# An antibody Fv against an Acidobacteriota mRNA interferase

The site on this mRNA interferase from Acidobacteriota poses a mixed chemical problem. A loop carrying a tyrosine and consecutive prolines runs into a strand with exposed backbone, and charged side chains lie on either side. A binder has to cover the nonpolar rings without stranding the polar groups beside them.

Target sequence: MSPLSLTRTFPHRGEICLVRLDKNRPALVISSNALNRHALDVCVVPLTSVEHRKFTLRVELPAGEGGLERRSWAKCDQVTTLEKALLRYPPLGRLSSATLARVESAIKTALELP

Starting Fv: VH: QVQLQESGPGLVKPSETLSLTCTVSGFSLSDINIHWVRQAPGKGLEWLGVIATYGYINFNTPFTSRLTISVDTSKNQFSLKLSSVTAADTAVYYCARDREHAFLHWGQGTLVTVSS VL: EIVLTQSPDFQSVTPKEKVTITCRASQSVDFFLHWYQQKPDQSPKLLIKHATELVSGIPSRFSGSGSGTDFTLTINSLEAEDAATYYCQQYFSPQPTFGQGTKLEIK

Here is the predicted structure of the unmutated complex.
Amino acid sequence: MSPLSLTRTFPHRGEICLVRLDKNRPALVISSNALNRHALDVCVVPLTSVEHRKFTLRVELPAGEGGLERRSWAKCDQVTTLEKALLRYPPLGRLSSATLARVESAIKTALELP
Amino acid sequence: QVQLQESGPGLVKPSETLSLTCTVSGFSLSDINIHWVRQAPGKGLEWLGVIATYGYINFNTPFTSRLTISVDTSKNQFSLKLSSVTAADTAVYYCARDREHAFLHWGQGTLVTVSS
Amino acid sequence: EIVLTQSPDFQSVTPKEKVTITCRASQSVDFFLHWYQQKPDQSPKLLIKHATELVSGIPSRFSGSGSGTDFTLTINSLEAEDAATYYCQQYFSPQPTFGQGTKLEIK
């Protein structure tokens, strides 16, 4: 589809973006693409490179996954709403479906969802 | 040891399509962003566009109708096509890899001349 | 489009001098401003990322400062090998842009 290469205007679920805050910080987009397309805000899971011993609501992202240079953990107890304008493009990368599923499971646990 | 190398035809006739490839080595291609930048002789740098292996694409606005960027992950190759070229498209063409939105790794560049 | 205007366009300097190059953005780019060095017939080389962060392997005589719209590249005690064209580049917006360049020549 070469002549149909289109600029995307919203983040997709599963992408890791740098977020413009006090400095560039990575975050995982977790909201649905329907929301990501139409809403002014998106839901993200913040990432950290600081290991937290055995905290089950932290999902490990190995170095190299999602475009990350260092081992990182998704802070699945800290789902956060951010303005889309704070996300920087292009995304660093995208999580595998298996890793995203682990993040989803941890979020369910944190929120006591079935 | 990230390495990028551009290749292309050197000479292209006006109104034809310029086609270039960028061959990348030294890292996994699962999640990378490759940019195309050109430089007309004696002039500054001009960003053309970006592609990520997971499908994100963006173009510099004036080039949207003429520019195609693609990737073949089986060959570790990124491609650029610029249609309907004129003498104004004569330039050295670079590919570059961004690292957190800074261009740390660049190819050596390939000169493309548009001439009858 | 975010326009970056560099100053000066050209400067002839002697070795050991302190050299300052400025870059002004038409709107805020926060700290997402980078500096590149390009020698004749070579690819650009990243010197400073995110306004102030010196890239590994780049000599410490290079430094960057600024944020928002006004940025400065400084070369403390210029060396002959620093003769080159210098570019600033923003990547705050989805379409990065470059300044027009500053050419330094050594006398």

All structures and outcomes here are computed predictions, so real binding may differ. Numbering is sequential along each chain. Binder residues are marked heavy or light, and unmarked residues belong to the target. Each candidate makes one substitution in the baseline, the best design so far, which is initially the starting Fv.

## The heavy chain around target P90 and P91

The first candidate substitutes D to I at heavy position 98, in CDR-H3, where the aspartate only grazes P90. Relative to the baseline, this is predicted to strongly disfavor complex formation. No reliable bound arrangement emerges. So slight a contact does not explain the loss, though the aspartate may help shape its own loop.

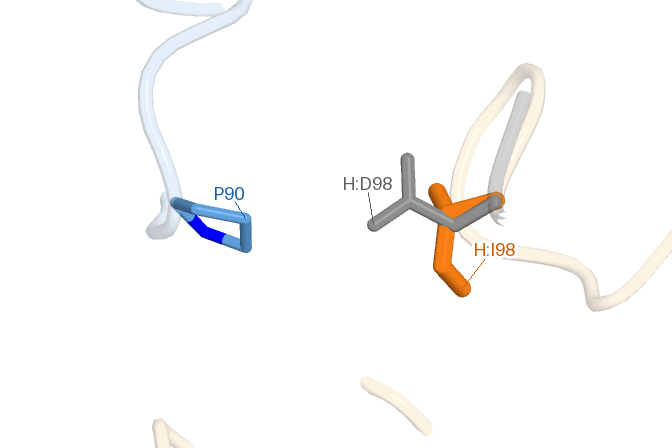
Heavy D to I at position 98 is laid onto the baseline pose near target P90, with the old side chain gray, the new one orange and the target blue. Only one of the repeated predictions is pictured each time, with dashes for its possible hydrogen bonds; the text goes by what most predictions agree on, which may be fewer bonds.

Y to W at heavy position 54 enlarges a CDR-H2 ring that rests on P91 and G93 and hydrogen bonds to the P91 backbone. The prediction: a much worse binder. The complex cannot be modelled with confidence, perhaps because the indole is too bulky to lie along this backbone.

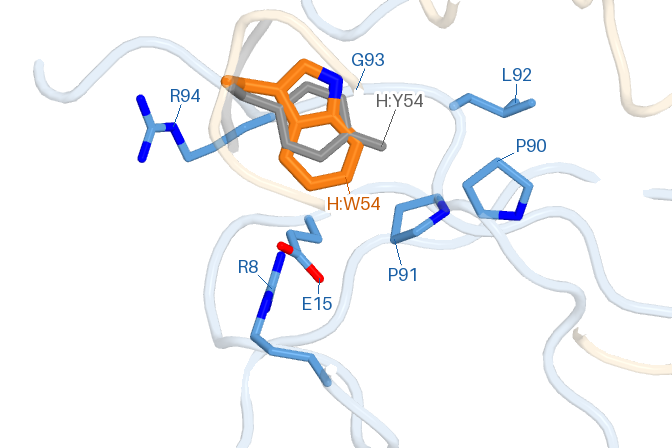
Heavy Y to W at position 54, beside target P91, L92 and G93.

H to L at heavy position 101 replaces a CDR-H3 imidazole that lies against R88, Y89 and P90 and hydrogen bonds to the P90 backbone. Versus the baseline, this variant is expected to be the weaker binder. Its placement is uncertain, but leucine offers neither a flat ring nor a polar side chain, and either could matter.

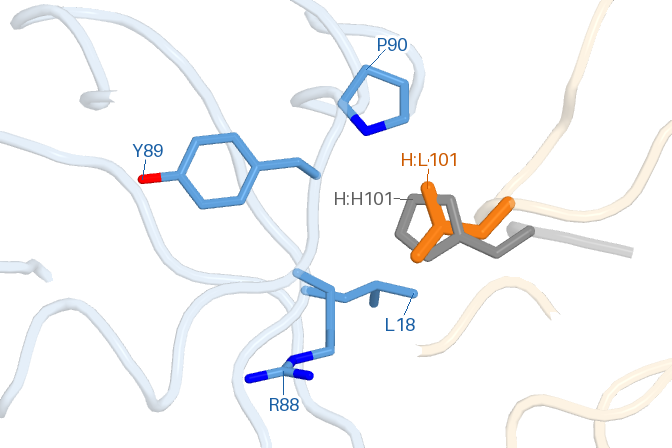
Heavy H to L at position 101, with target L18, R88, Y89 and P90.

## The light chain near target N24

F to H at light position 32 alters a CDR-L1 ring in contact with N24 and R88. With this substitution, the Fv is predicted to bind about as strongly as before. Histidine keeps the same partners, suggesting that either flat ring serves. The baseline retains phenylalanine.

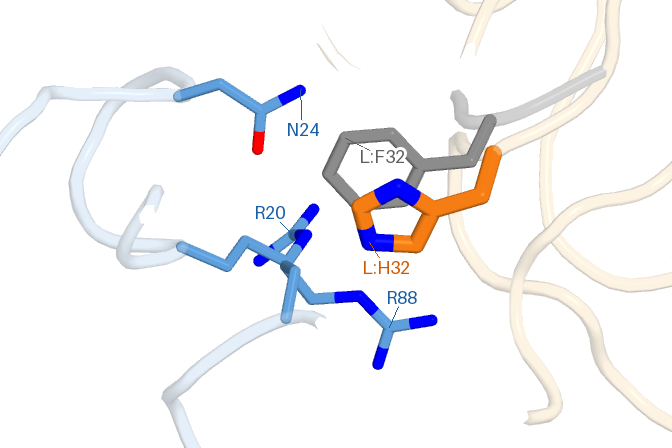
Light F to H at position 32, with target R20, N24 and R88.

H to L at light position 50, in CDR-L2, changes a residue with no persistent target contact. I read the prediction as a gain for binding, and this candidate becomes the baseline. Leucine makes no lasting contact either, and heavy I57 loses its contact with S5, so the interface leaves the gain unexplained.

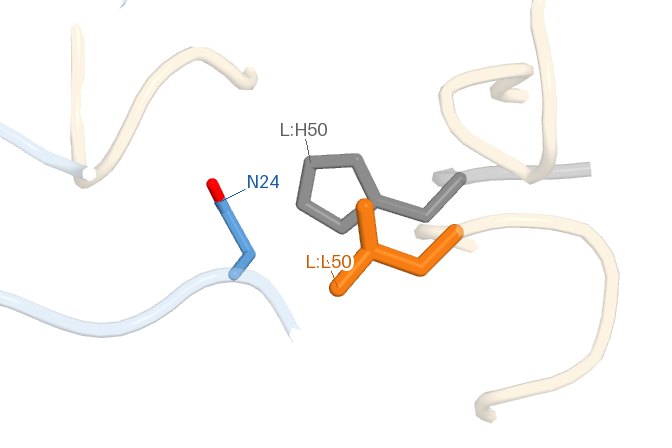
Light H to L at position 50, near target N24.

## CDR-H1 and CDR-H2 along the proline loop and strand

V to D at heavy position 50 puts a charge in place of a CDR-H2 valine that does not consistently reach the target. Relative to the baseline, it seems in the model to disfavor complex formation severely. No dependable pose results. A carboxylate may be poorly solvated here, or may disturb the packing beneath the binding loops.

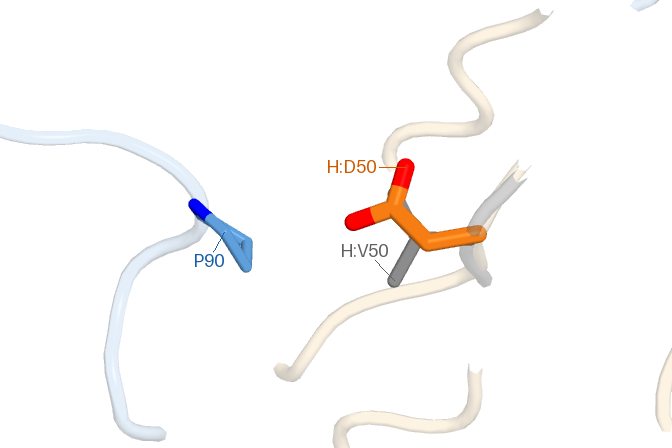
Heavy V to D at position 50, laid onto the baseline pose near target P90.

S to T at heavy position 30 adds a methyl group to a CDR-H1 residue whose backbone hydrogen bonds to that of G64. The computed result: essentially no change in binding. Threonine only brushes G64, which suggests that the bond contributes little. Serine stays.

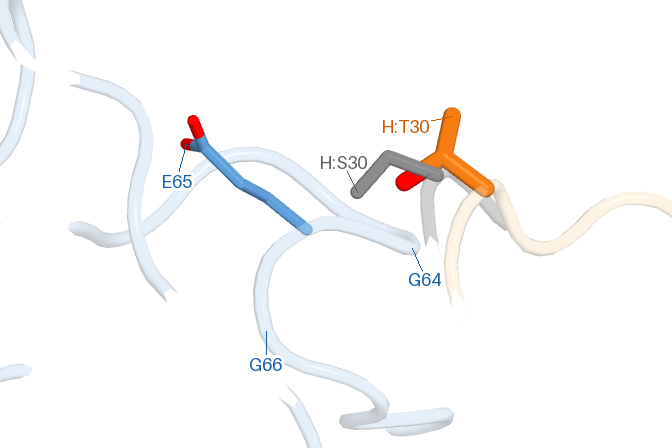
Heavy S to T at position 30, beside target G64, E65 and G66.

N to F at heavy position 33 replaces a CDR-H1 amide that hydrogen bonds to the P91 backbone. Against the baseline, this variant is predicted to be the weaker binder. The ring spreads over P90 through G93, but the hydrogen bond is gone. Among other shifts, heavy Y54 loses its packing and bond to P91 and bonds to E15 instead. Added nonpolar contact apparently fails to repay the disruption.

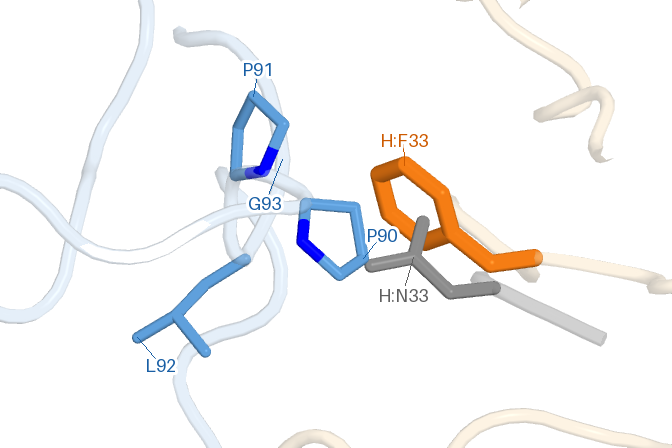
Heavy N to F at position 33, along target P90 through G93.

Y to A at heavy position 56 removes a CDR-H2 ring that covers Y89, P90 and P91. So substituted, the Fv is expected to bind far less strongly. The model finds no convincing complex. Aromatic faces pair well with proline rings, and a methyl group probably cannot supply that surface.

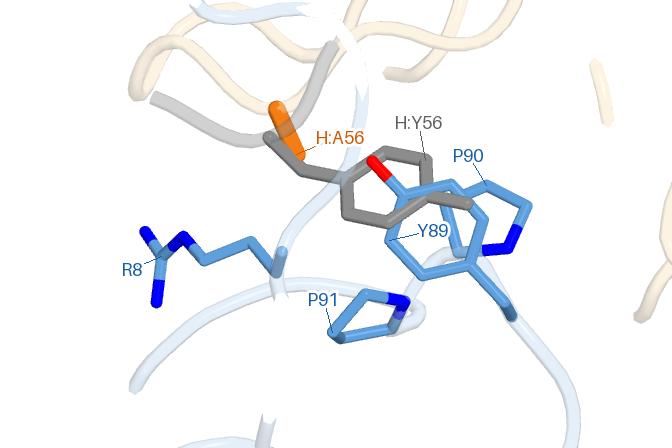
Heavy Y to A at position 56, with target R8, Y89, P90 and P91.

D to N at heavy position 31 neutralizes a CDR-H1 residue that touches G93 and hydrogen bonds to the R94 backbone. As I see it, this is a predicted gain for binding, and it is carried forward. Asparagine keeps those contacts and adds G66. Heavy Y54 now reaches L92, heavy Y56 reaches R8, and heavy H101 trades a hydrogen bond to R88 for one to the Y89 backbone. A neutral amide is plausibly easier than a carboxylate to bury against glycine-rich backbone.

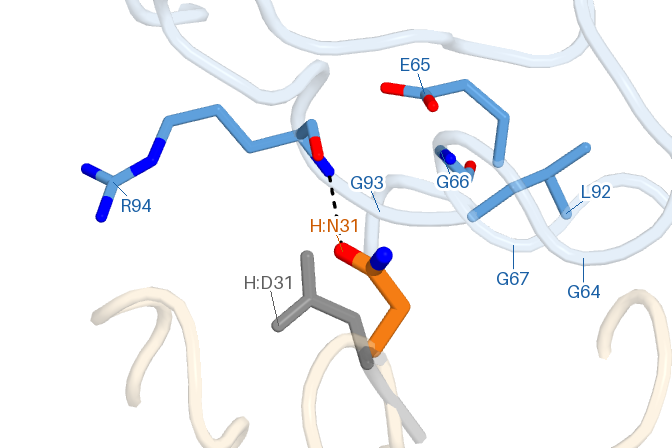
Heavy D to N at position 31, with target G66, G93 and R94.

Y to K at heavy position 54 replaces a tyrosine that now contacts E15 and P91 through R94, bonding to the P91 backbone and, through its own backbone, to R94. Relative to the baseline, lysine is computed to disfavor complex formation heavily. Its contacts cannot be assigned reliably. A positive charge may sit badly so near R8 and R94, despite the neighboring E15.

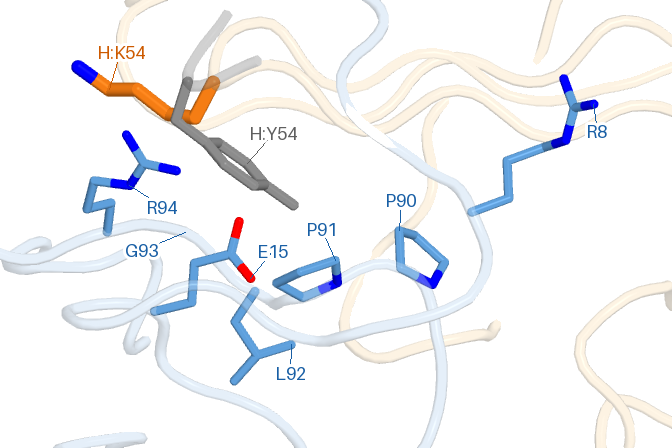
Heavy Y to K at position 54, with target R8, E15, P91 and R94.

Y to E at heavy position 56 puts an acid where the ring meets R8, Y89, P90 and P91. The modelled outcome: a far worse binder. There is no trustworthy pose to inspect, but any attraction to R8 presumably falls short of replacing the cover over the prolines.

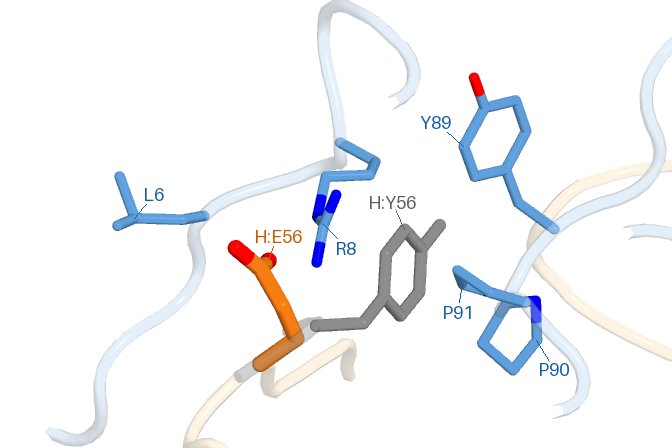
Heavy Y to E at position 56, near target R8 and Y89 through P91.

Y to T at heavy position 54 shortens the side chain that spans E15 and P91 through R94. Versus the baseline, this variant is predicted to be about an equally good binder, and tyrosine stays. Threonine touches only G93. Heavy H101 regains its bond to R88, while heavy Y56 and the light chain shed some contacts. The tyrosine's broad footprint thus seems dispensable, and tryptophan and lysine more likely suffer from the bulk or charge they introduce.

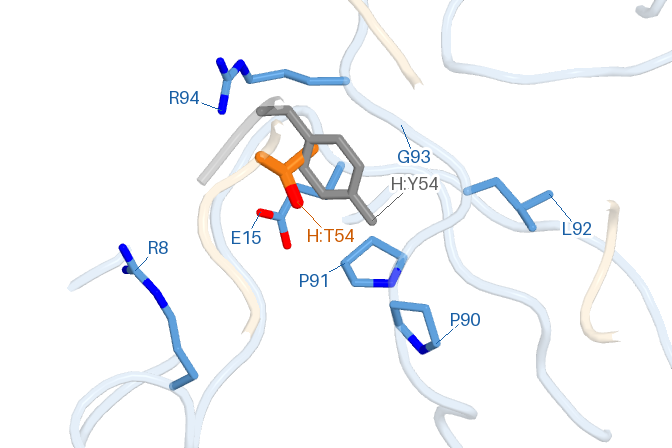
Heavy Y to T at position 54, with target E15 and P91 through R94.

Y to V at heavy position 56 offers a branched hydrocarbon in place of the ring lying on R8 and Y89 through P91. With valine there, the Fv is predicted to bind much less strongly. No well-defined complex results. Taken with alanine and glutamate, this suggests a need for the ring's reach and flat face, beyond simple hydrophobicity.

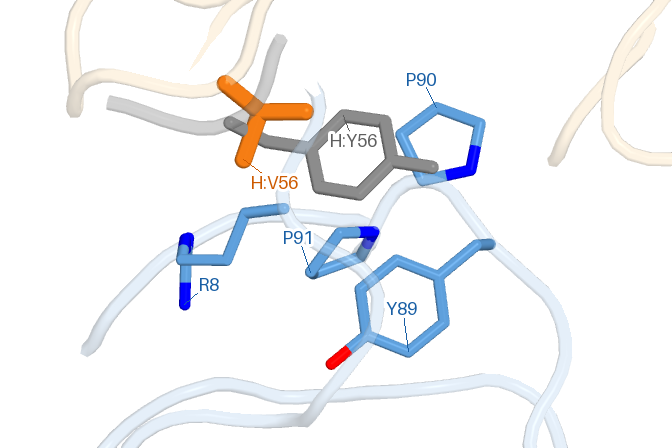
Heavy Y to V at position 56, beside target R8, Y89, P90 and P91.

## CDR-H3 at target L18 and E69

E to Y at heavy position 100 replaces a glutamate that touches L18 and sits close to the similarly charged E69. I take the computed result as a gain for binding, and this becomes the baseline. Tyrosine nestles against L18, E69 and L92 and hydrogen bonds to the E69 backbone. At R88, heavy H101 gains a hydrogen bond and light F92 loses one. Relief of repulsion, leucine packing and the backbone bond may all contribute.

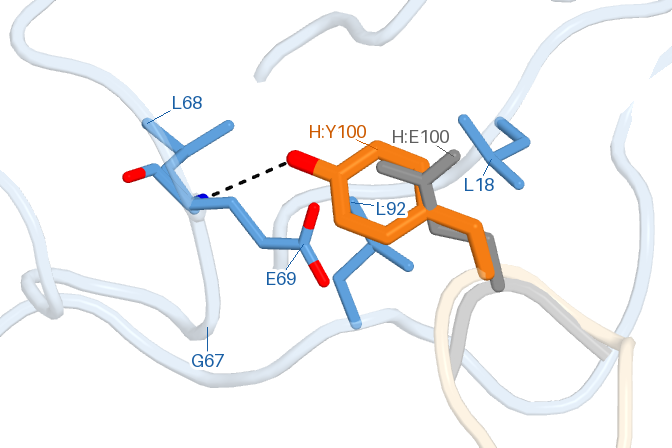
Heavy E to Y at position 100, with target L18, E69 and L92.

Y to F at heavy position 100 strips the hydroxyl from that tyrosine, which bonds to the E69 backbone while contacting L18, E69 and L92. Relative to the baseline, this is predicted to disfavor complex formation. Phenylalanine keeps the packing and loses only the hydrogen bond, good grounds for inferring that the hydroxyl itself matters.

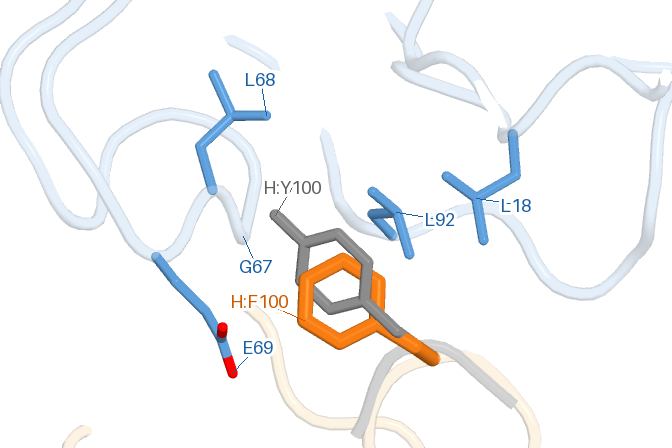
Heavy Y to F at position 100, beside target L18, E69 and L92.

## CDR-L3 and the CDR-H1 rim

Y to S at light position 91 trims a CDR-L3 residue that leans on P90 and bonds through its backbone to R88. The prediction: a better binder, which is adopted as the baseline. Serine merely skims Y89, but light F92 leaves R20 to pack against R88 and form a backbone hydrogen bond with it. Heavy H101 gives up its bonds to R88 and the Y89 backbone. The smaller residue may let CDR-L3 settle against R88, although this exchange of contacts does not clearly explain the gain.

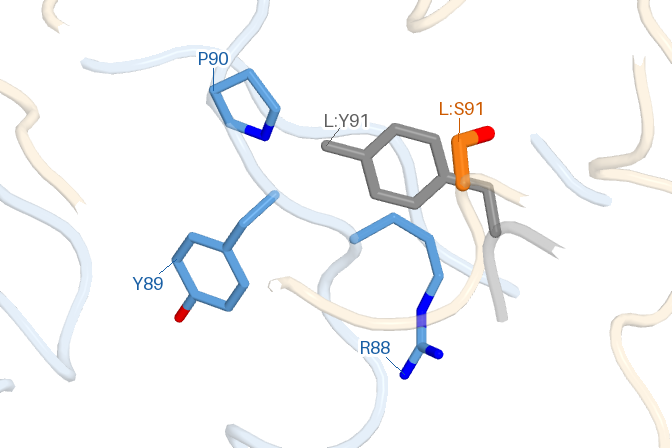
Light Y to S at position 91, with target R88, Y89 and P90.

S to K at heavy position 30 replaces a serine that has no stable target contact in this baseline. The variant is expected to be about as good a binder, so serine is kept. Lysine also finds no steady partner and probably points into solvent, consistent with the tolerance of threonine.

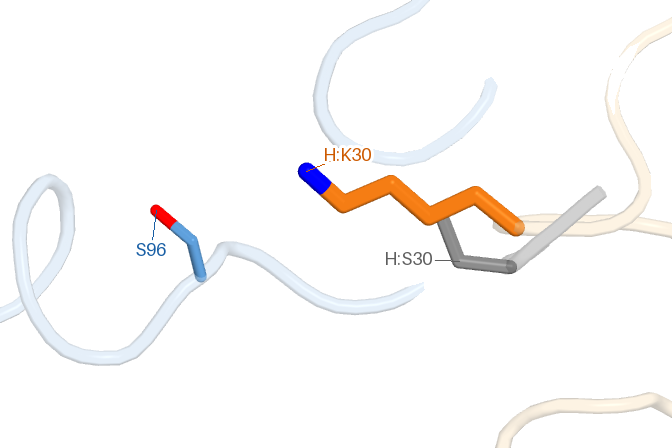
Heavy S to K at position 30, near target S96.

## The interface as a whole

The best design of the series combines H to L at light position 50, D to N at heavy position 31, E to Y at heavy position 100 and Y to S at light position 91. It is predicted to bind far better than the starting Fv, and its interface is modelled with confidence.

Final Fv: VH: QVQLQESGPGLVKPSETLSLTCTVSGFSLSNINIHWVRQAPGKGLEWLGVIATYGYINFNTPFTSRLTISVDTSKNQFSLKLSSVTAADTAVYYCARDRYHAFLHWGQGTLVTVSS VL: EIVLTQSPDFQSVTPKEKVTITCRASQSVDFFLHWYQQKPDQSPKLLIKLATELVSGIPSRFSGSGSGTDFTLTINSLEAEDAATYYCQQSFSPQPTFGQGTKLEIK

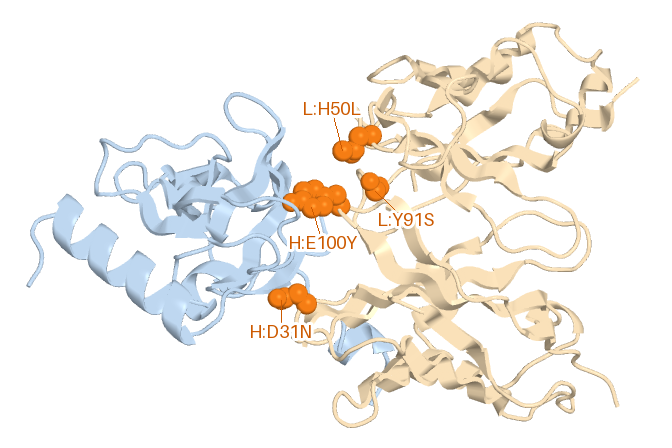
The whole final complex, with the target pale blue, the binder pale orange and side chains that differ from the start as orange spheres.

The predictions favor a binder that covers the target's Y89 to P91 loop with rings and hydrogen bonds to the surrounding backbone. Heavy Y56 supplies a broad aromatic face, and heavy H101 combines a ring with a bond to P90. Neutral amides suit heavy positions 31 and 33, which meet the backbone of R94 and P91. Heavy position 100 favors tyrosine, with its ring on L18 and L92 and its hydroxyl at the E69 backbone. Salt bridges from heavy R99 to E69 and light D30 to R20 flank this center, though their contribution is untested.

On the light chain, the predictions prefer the small serine at position 91 and leucine at position 50, and accept phenylalanine or histidine at position 32. Heavy position 30 is permissive, and heavy position 54 takes tyrosine or threonine. Heavy D98 and heavy V50 are best retained despite their scant target contact. The predictions argue against tryptophan or lysine at heavy position 54, a bulky ring at heavy position 33, an acid facing E69, and removing the ring from heavy position 56 or 101.